# Shaping a Minibinder for a DUF4333 Protein

A valine set in a loop, between a proline and two glycines, is the landmark of this site on a DUF4333 domain-containing protein from Microbacteriaceae. Every structure and binding outcome here is computed, and none is measured.

Target sequence: MRRTWALAALVVAAASLTACTQVQAIAPVGGTHLEEVRYAGIDVLQSAKIDILTAPVCTRATDGGVSCTGETLTKETITVSSPASAKTTLIVKVGDTTLYDGDLQPVLDKAAGK

Starting minibinder, 92 residues: MLSKEEKEKKIEEIYEKYKKEMEEIIEKYKKENPDFKDVIEEFEEIFNEALSEIKKSADKYPVKEVKEKFKYFYKTSVVDLQALVNKLKEQQ

Predicted complex (target, then binder):
């Protein structure tokens, strides 16, 4: 891998390589669905005042769905998703509690100050 | 639509704004967590490199999209910093 592309691969997070790979997945301007889902999911978690131990790590399936996994300070699983069948949706869960299940765009708009 | 020069000036202003805001947060985290100073400084270096990459790609896009990208990146990076420090404390 070349050094400029690998800047993300050289990210060092003493706590987790997974956190490093999320910082390293920075796309150019133009926004990717993965980045929007991650950003929106984190905004929901912060609005709900969730204390995060492991920030969500996101992957994109070949069909374009996005799923992210993290943990709270109390070791509850954080999930953030936008399934391929419903790319305009956002689902955020902490343990068995659903914090958000609805349209992605309103969350993005609120975060942009709209 | 802004001229090319006006767009570049606005993008530079946004870049400098978020670079400075992260510098202030980093200084606070270093003072509050002196045992983790080196890792926190390393996080800032990585943030600055990534922020620069966003700036380098920006002239291909409308200023609105560039502003949103910078804001998304900054806000998620602040959370990533918080999580990093929480993880380091747990692993002591």
């Amino acid at each position: 891998m070349r050094r400029t592309w690998a800047l993300a691969a050289l990210v060092v997070a003493a706590a987790s390589l997974t956190a490093c790979t999320q910082v390293q997945a920075i796309a150019p301007v133009g926004g990717t669905h993965l980045e929007e889902v991650r950003y929106a999911g984190i905004d929901v978690l912060q609005s709900a005042k969730i204390d995060i131990l492991t920030a969500p790590v996101c992957t994109r399936a070949t069909d374009g769905g996005v799923s992210c996994t993290g943990e709270t300070l109390t070791k509850e699983t954080i999930t953030v998703s936008s399934p391929a069948s419903a790319k305009t949706t956002l689902i955020v869960k902490v343990g068995d509690t659903t914090l958000y299940d609805g349209d992605l765009q309103p969350v993005l708009d609120k975060a942009a100050g709209k | 639509m802004l001229s090319k020069e006006e767009k570049e000036k606005k993008i530079e202003e946004i870049y400098e704004k978020y670079k400075k805001e992260m510098e202030e947060i980093i200084e606070k985290y270093k003072k509050e967590n002196p045992d983790f100073k080196d890792v926190i400084e390393e996080f800032e270096e990585i943030f600055n490199e990534a922020l620069s990459e966003i700036k380098k790609s920006a002239d291909k896009y409308p200023v609105k999209e560039v502003k949103e990208k910078f804001k998304y990146f900054y806000k998620t990076s602040v959370v990533d910093l918080q999580a990093l420090v929480n993880k380091l404390k747990e692993q002591q």

That valine, target Val29, initially meets binder Tyr61, Val66 and Lys69. The binder's helix 3 runs across target Tyr39 and Ile42, pairs Asp80 with target Arg38, and reaches the target loop spanning Ile52 to Ala55.

All mutations are in the binder. Each variant is built on and compared with the baseline, the best design so far, and its mutations carry forward only if it becomes the new baseline.

## 1. Positions 65 and 83

Q: What do p.Glu65Met and p.Ala83Met do in helix 3?

A: They are predicted to impair binding severely. Originally, Glu65 grazes target Val29 and Gly30, while Ala83 grazes target Ile52, Leu53 and Ala55. Methionine may need more room than position 83 offers, but the variant yields no reliable pose to inspect.

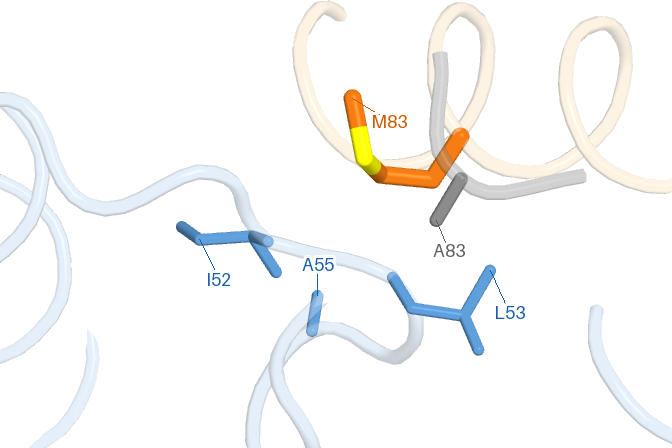
The p.Ala83Met site, with the old side chain gray, the new one orange, and target Ile52, Leu53 and Ala55 blue. Dashes in these pictures mark polar contacts in a single prediction; only those that persist from model to model count as bonds in the text.

## 2. Positions 64 and 83

Q: How does helix 3 take p.Lys64Tyr with p.Ala83Thr?

A: The variant comes out far behind in the prediction. Tyr64 removes a positive charge near target Lys114, and Thr83 rests against target residues 52 to 55. However, the binder shifts and its Glu90 leaves target Leu53, so the branched threonine may act as a wedge.

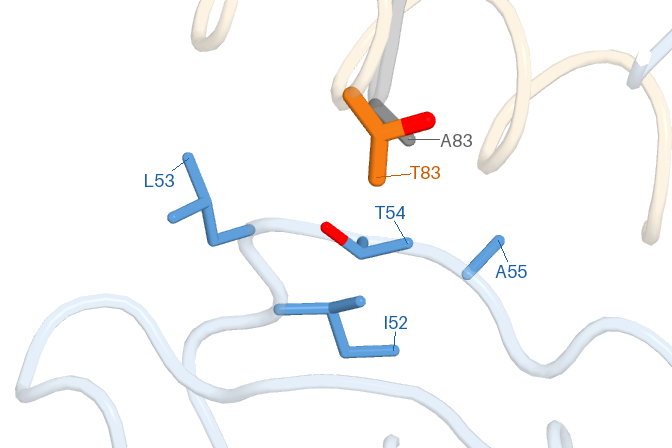
Mutation p.Ala83Thr beside target Ile52, Leu53, Thr54 and Ala55.

## 3. Positions 42, 46 and 73

Q: What about p.Glu42Arg and p.Ile46Phe in helix 2, with p.Phe73Leu in helix 3?

A: Predicted binding is reduced. None of the original residues engages the target steadily. Arg42 stays free, Phe46 brushes target Ser16 and Leu73 meets target Gln22. Meanwhile, binder Tyr61, Val66 and Lys69 all leave target Val29, probably a poor exchange.

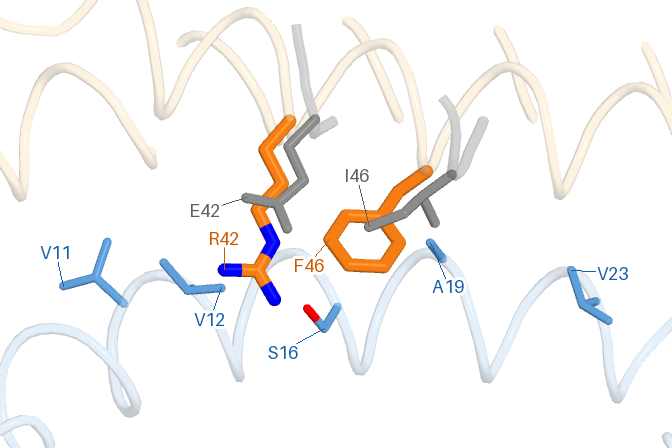
Mutations p.Ile46Phe and p.Glu42Arg with target Ser16, Ala19 and Val23.

## 4. Positions 50 and 52

Q: What follows from two helix 2 lysines, p.Ala50Lys and p.Ser52Lys?

A: Predicted binding is essentially unchanged. Both positions start without steady partners, and only Lys50 finds one, target Ala27. New packing on target Ala15 and Val23 may offset the contacts lost around target Val29.

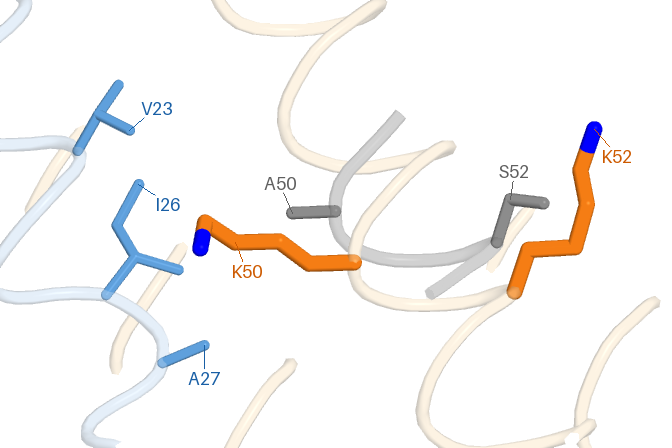
Mutations p.Ala50Lys and p.Ser52Lys with target Val23, Ile26 and Ala27.

## 5. Positions 61 and 64

Q: How do p.Tyr61Met, in the loop before helix 3, and nearby p.Lys64Gln fare?

A: They come out about level in the prediction. Met61 lacks tyrosine's contact with target Val29, and binder Val66 and Lys69 also let go. Neutral Gln64 may compensate by ending the repulsion from target Lys114.

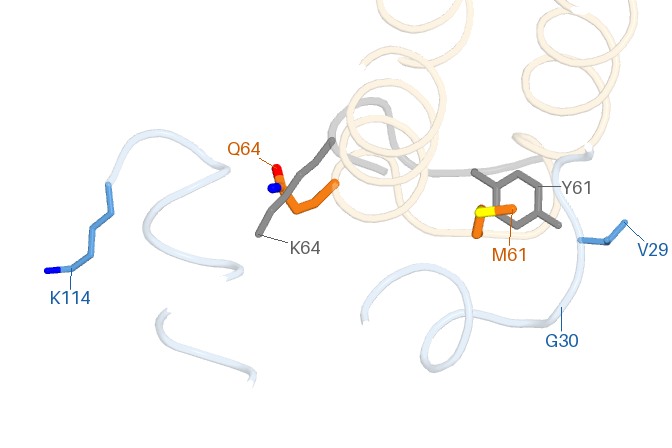
Mutations p.Tyr61Met and p.Lys64Gln with target Val29, Gly30 and Lys114.

## 6. Positions 64 and 65

Q: What happens with p.Lys64Glu and p.Glu65Leu, early in helix 3?

A: The pair is computed to be unfavorable. Reversing the charge at 64 produces no steady salt bridge to target Lys114, and position 65 merely trades a light touch on target Val29 and Gly30 for one on Thr32. Binder Lys69 also loses its hydrogen bond to the target Ala27 backbone.

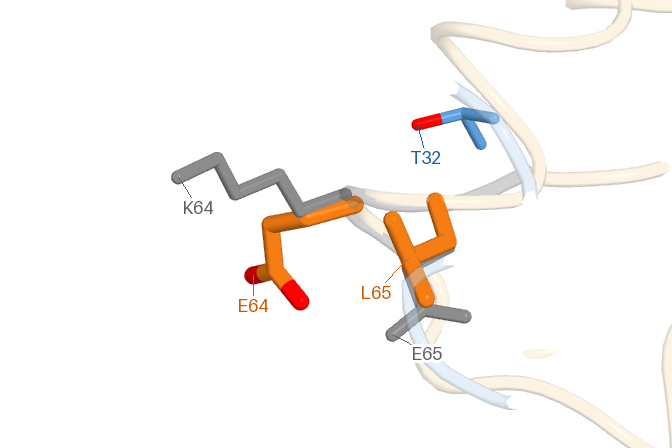
Mutations p.Glu65Leu and p.Lys64Glu with target Thr32, the old binder overlaid on the new pose.

## 7. Positions 75, 80 and 84

Q: Further along helix 3, what do p.Lys75Ala, p.Asp80Glu and p.Leu84Lys bring?

A: They are strongly disfavored by the calculation. Ala75 still meets target Tyr39, and Glu80 still pairs with target Arg38, while position 84 gives up target Ala13 and only skims Leu17. The binder shifts, but these contacts do not explain so large a drop.

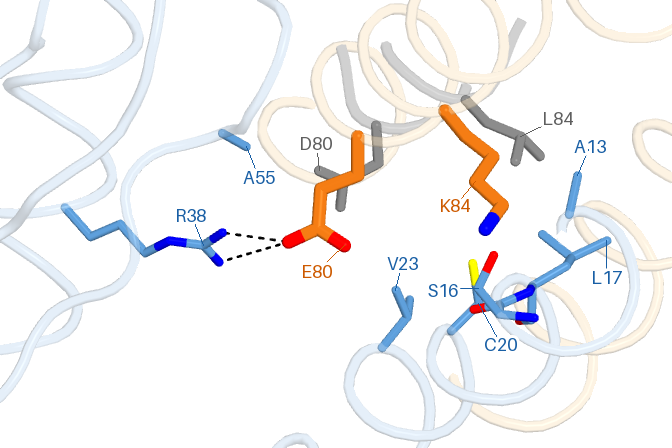
Mutations p.Asp80Glu and p.Leu84Lys with target Ala13, Leu17 and Arg38.

## 8. Positions 69, 83 and 90

Q: Suppose helix 3 carries p.Lys69Arg, p.Ala83Ile and p.Glu90Phe?

A: Predicted binding is greatly reduced. Arg69 keeps the salt bridge to target Glu35 but loses target Ala27 and Val29. Phe90 retains target Leu53 but cannot pair with target Lys75. Ile83 presses on target Ile52 and Ala55, and its bulk may help lift binder Thr76 off target Tyr39 and Ile42.

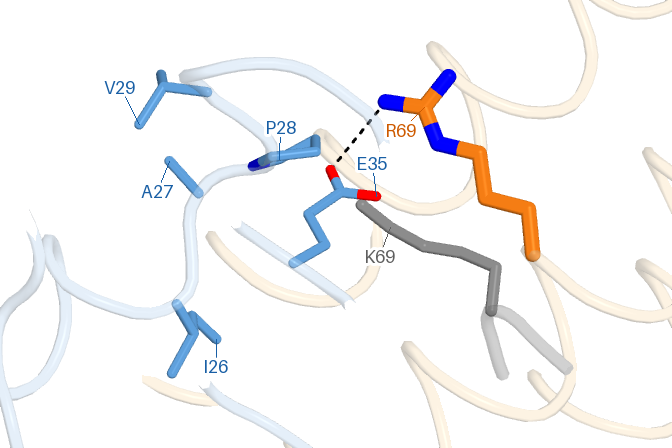
Mutation p.Lys69Arg with target Ala27, Val29 and Glu35.

## 9. Positions 50, 54 and 88

Q: What comes of p.Ala50Trp and p.Ile54Leu in helix 2, plus p.Leu88Phe in helix 3?

A: The variant comes out behind in the prediction. Unlike alanine, Trp50 covers target Arg3 and residues 27 to 29, while Leu54 and Phe88 have no steady partner. Binder Tyr61 and Val66 lose target Val29, suggesting that the large ring displaces existing packing.

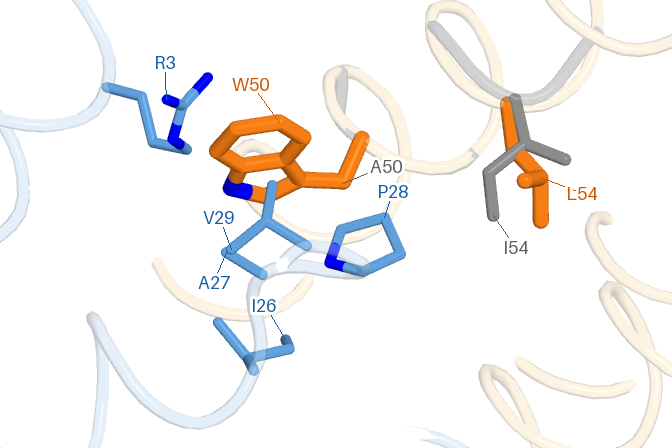
Mutations p.Ala50Trp and p.Ile54Leu with target Arg3 and Ile26 to Val29, the old binder overlaid on the new pose.

## 10. Positions 15, 57 and 69

Q: What of one mutation per helix: p.Tyr15Phe, p.Ser57Thr and p.Lys69Leu?

A: The set is computed to be highly unfavorable, and no dependable pose emerges. In the baseline, Tyr15 has no steady target partner and Ser57 rests on target Pro28. Leucine cannot reproduce Lys69's polar bonds to target Ala27 and Glu35, one plausible cause.

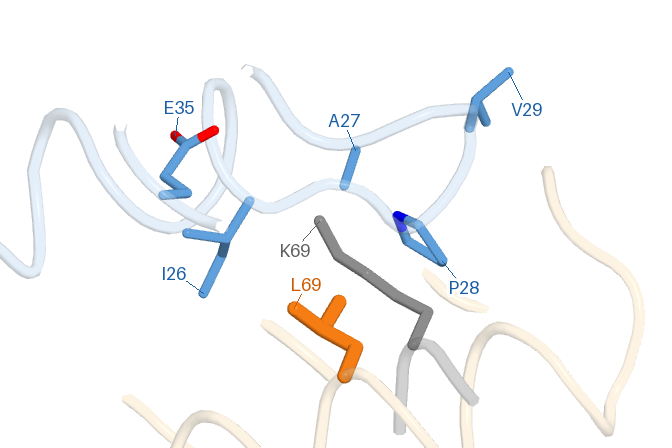
Mutation p.Lys69Leu with target Ala27, Val29 and Glu35.

## 11. Positions 61 and 69

Q: How does the loop mutation p.Tyr61Ile combine with p.Lys69Phe in helix 3?

A: Together they are predicted to impair binding. Ile61 moves from target Val29 to Ile26, and Phe69 settles among target Gln22, Val23 and Ile26. This nonpolar packing apparently cannot replace lysine's salt bridge and backbone hydrogen bond.

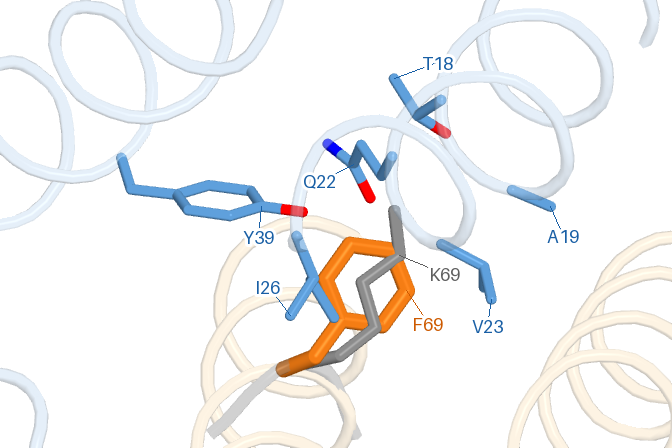
Mutation p.Lys69Phe with target Gln22, Val23 and Ile26, the old binder overlaid on the new pose.

## 12. Positions 83, 86 and 87

Q: Late in helix 3, what do p.Ala83Met, p.Asn86Tyr and p.Lys87Ile do?

A: Predicted binding is sharply reduced, and the binder cannot be placed reliably. The mutations remove the Asn86 amide that bonds to the target Ile52 backbone and the Lys87 amine that bonds to target Thr54. Either loss, or crowding at 83, could be responsible.

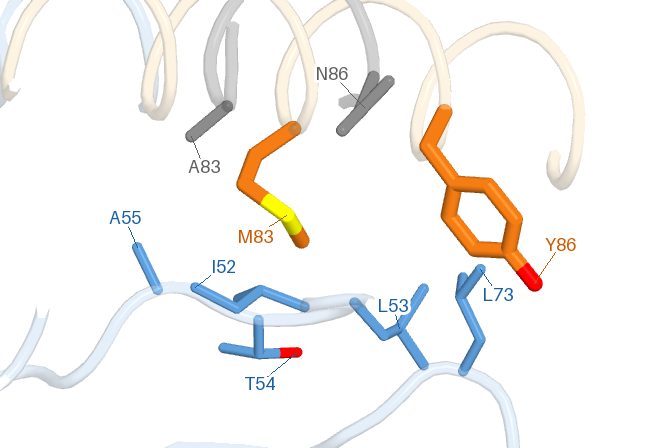
Mutations p.Ala83Met and p.Asn86Tyr with target Ile52 to Ala55 and Leu73.

## 13. Positions 87 and 91

Q: And p.Lys87Asp with p.Gln91Thr, near that helix's end?

A: The calculation strongly disfavors them and finds no trustworthy pose. Gln91 has no steady contact to lose, so suspicion falls on position 87. Short, acidic aspartate probably cannot lie along target Leu53 and reach Thr54 as lysine does.

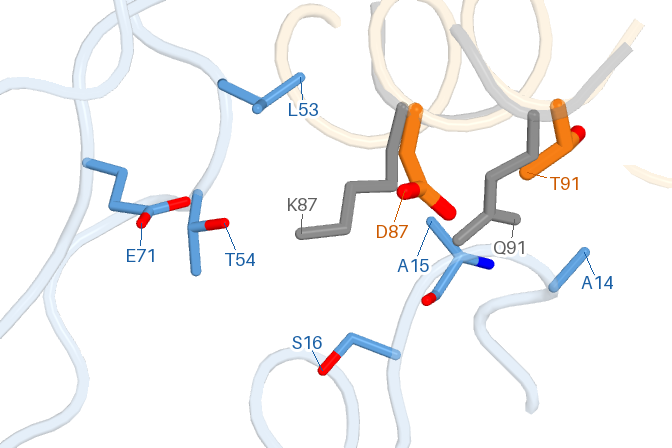
Mutations p.Lys87Asp and p.Gln91Thr with target Leu53 and Thr54, the variant overlaid on the earlier pose.

## 14. Positions 54 and 69

Q: What results from p.Ile54Lys in helix 2 and p.Lys69His in helix 3?

A: The pair is predicted to improve binding and becomes the baseline. Where Ile54 only grazes target Val29, Lys54 lies against target Ala27 and Val29, bonds to the Ile26 backbone and takes over the salt bridge to Glu35. His69 hydrogen-bonds to target Glu35 and Glu36. The two seem to divide Lys69's former job and extend it across the acidic patch, though neither is tested alone.

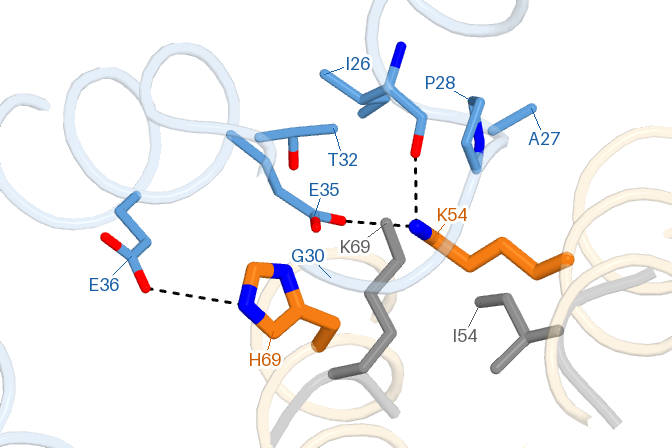
Mutations p.Lys69His and p.Ile54Lys with target Ile26, Ala27, Glu35 and Glu36.

## 15. Positions 61 and 91

Q: How does this baseline respond to p.Tyr61His in the loop and p.Gln91Asn in helix 3?

A: Predicted binding is reduced. His61 keeps tyrosine's backbone bond and packing at target Val29, but the smaller ring misses Gly30, and binder His69 loses its bond to target Glu36. Closer contact between position 91 and target Val11 apparently does not compensate.

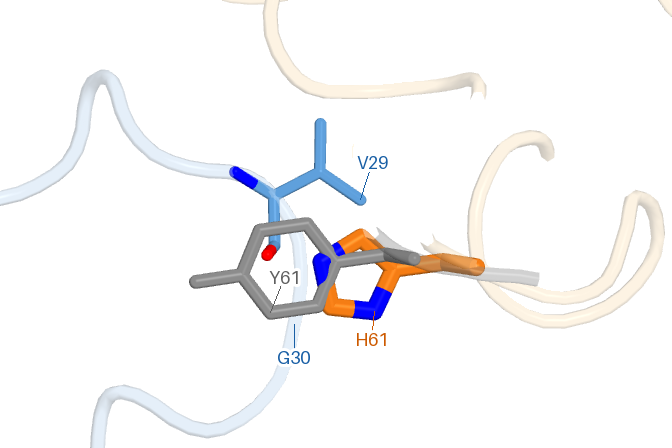
Mutation p.Tyr61His beside target Val29 and Gly30.

## 16. Positions 68, 90 and 91

Q: What if three helix 3 side chains shorten, through p.Glu68Asp, p.Glu90Ala and p.Gln91Asn?

A: The variant comes out ahead in the prediction and becomes the baseline. Glu68 hardly engages target Lys114, whereas Asp68 forms a salt bridge with it and meets target Ala112, whose backbone now bonds to binder Lys71. Ala90 gives up the salt bridge to target Lys75, and Asn91 has no steady partner. The closer fit at the target's tail plausibly outweighs the losses.

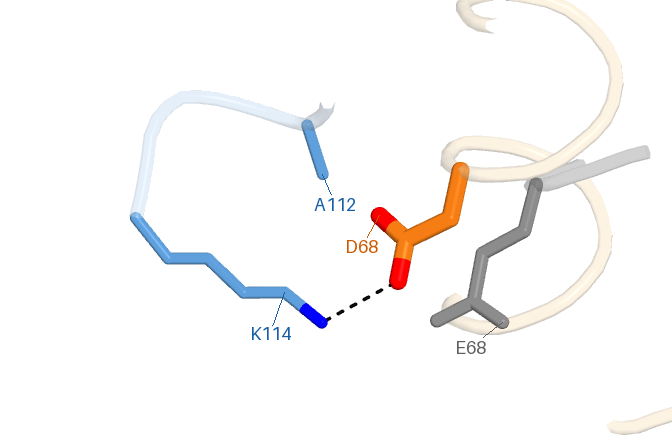
Mutation p.Glu68Asp beside target Ala112 and Lys114.

## 17. Positions 65, 70 and 80

Q: Where do p.Glu65Pro, p.Phe70Ile and p.Asp80Thr, all in helix 3, lead?

A: They are computed to be very unfavorable. Thr80 meets target Ile26 and Ala55 but offers target Arg38 only a hydrogen bond in place of a salt bridge. Positions 65 and 70 lose touch with target Val29, as does binder Tyr61. Both the lost charge pair and the loosened packing may contribute.

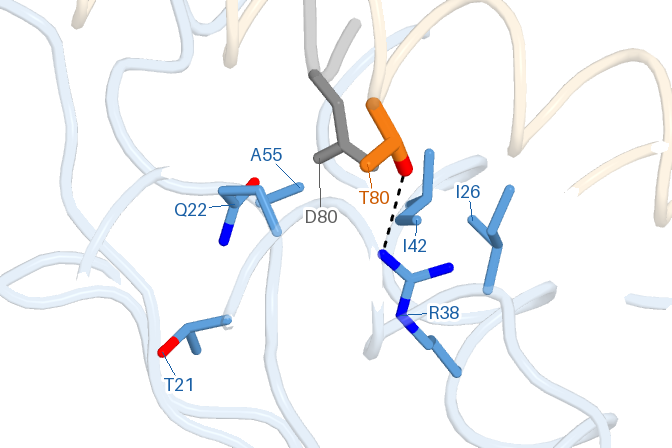
Mutation p.Asp80Thr with target Ile26, Arg38 and Ala55.

## 18. Positions 46, 69 and 75

Q: How does p.Ile46Glu in helix 2 fare with p.His69Ser and p.Lys75Ile in helix 3?

A: The combination falls far behind in the prediction. Position 46 still has no steady partner. Ser69 keeps target Val29 and bonds to Glu35, but lacks histidine's packing on target Gly30 and Glu36. Ile75 touches target Tyr39 while forfeiting lysine's bonds to target Asp43 and Ala111. Binder Asp68 also leaves the target's tail, probably adding to the cost.

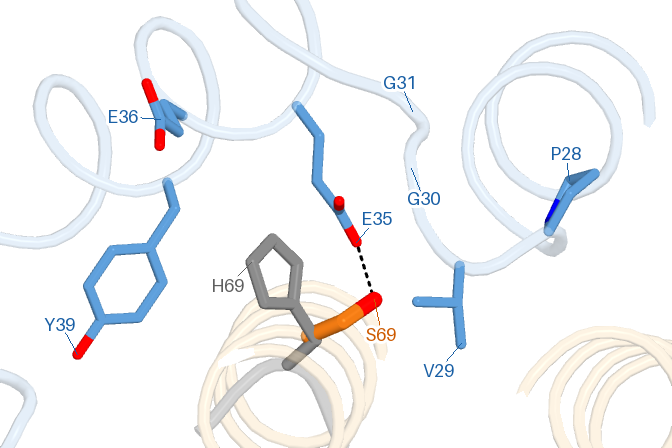
Mutation p.His69Ser with target Val29, Gly30, Glu35 and Glu36.

## What this target wants

The best design is variant 16, carrying p.Ile54Lys, p.Glu68Asp, p.Lys69His, p.Glu90Ala and p.Gln91Asn. Its predicted binding is greatly improved over the start, and its interface is modelled with confidence.

Final sequence: MLSKEEKEKKIEEIYEKYKKEMEEIIEKYKKENPDFKDVIEEFEEIFNEALSEKKKSADKYPVKEVKDHFKYFYKTSVVDLQALVNKLKANQ

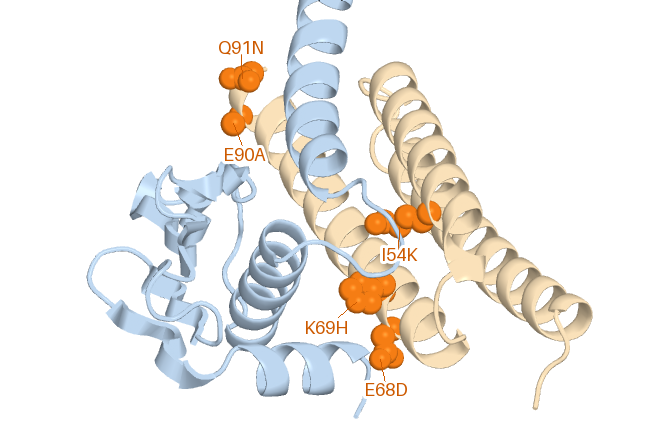
The final complex, with the target pale blue, the binder pale orange and side chains that differ from the start as orange spheres.

Because every variant combines mutations, preferences at single positions remain inferences. Around target Val29, the predictions favor nonpolar cover from binder Tyr61, Val66 and Phe70. Beside it, they favor Lys54 with His69, hydrogen-bond donors that reach both the target's loop backbone and its acidic Glu35 and Glu36.

Along helix 3, they favor complementary charges: Asp68 for target Lys114, Lys75 for target Asp43 and Asp80 for target Arg38. Between these, binder Tyr72 and Thr76 cover target Tyr39, and Val79 covers target Ile42. At the target's Ile52 loop, they favor a small Ala83 followed by the hydrogen-bonding Asn86 and Lys87.

The calculations disfavor variants that enlarge binder position 83, place nonpolar residues at 69 or 75, or replace Asp80 or Lys87. Extra bulk deserves particular caution, since the contacts it adds often come with a shifted pose that sacrifices existing ones.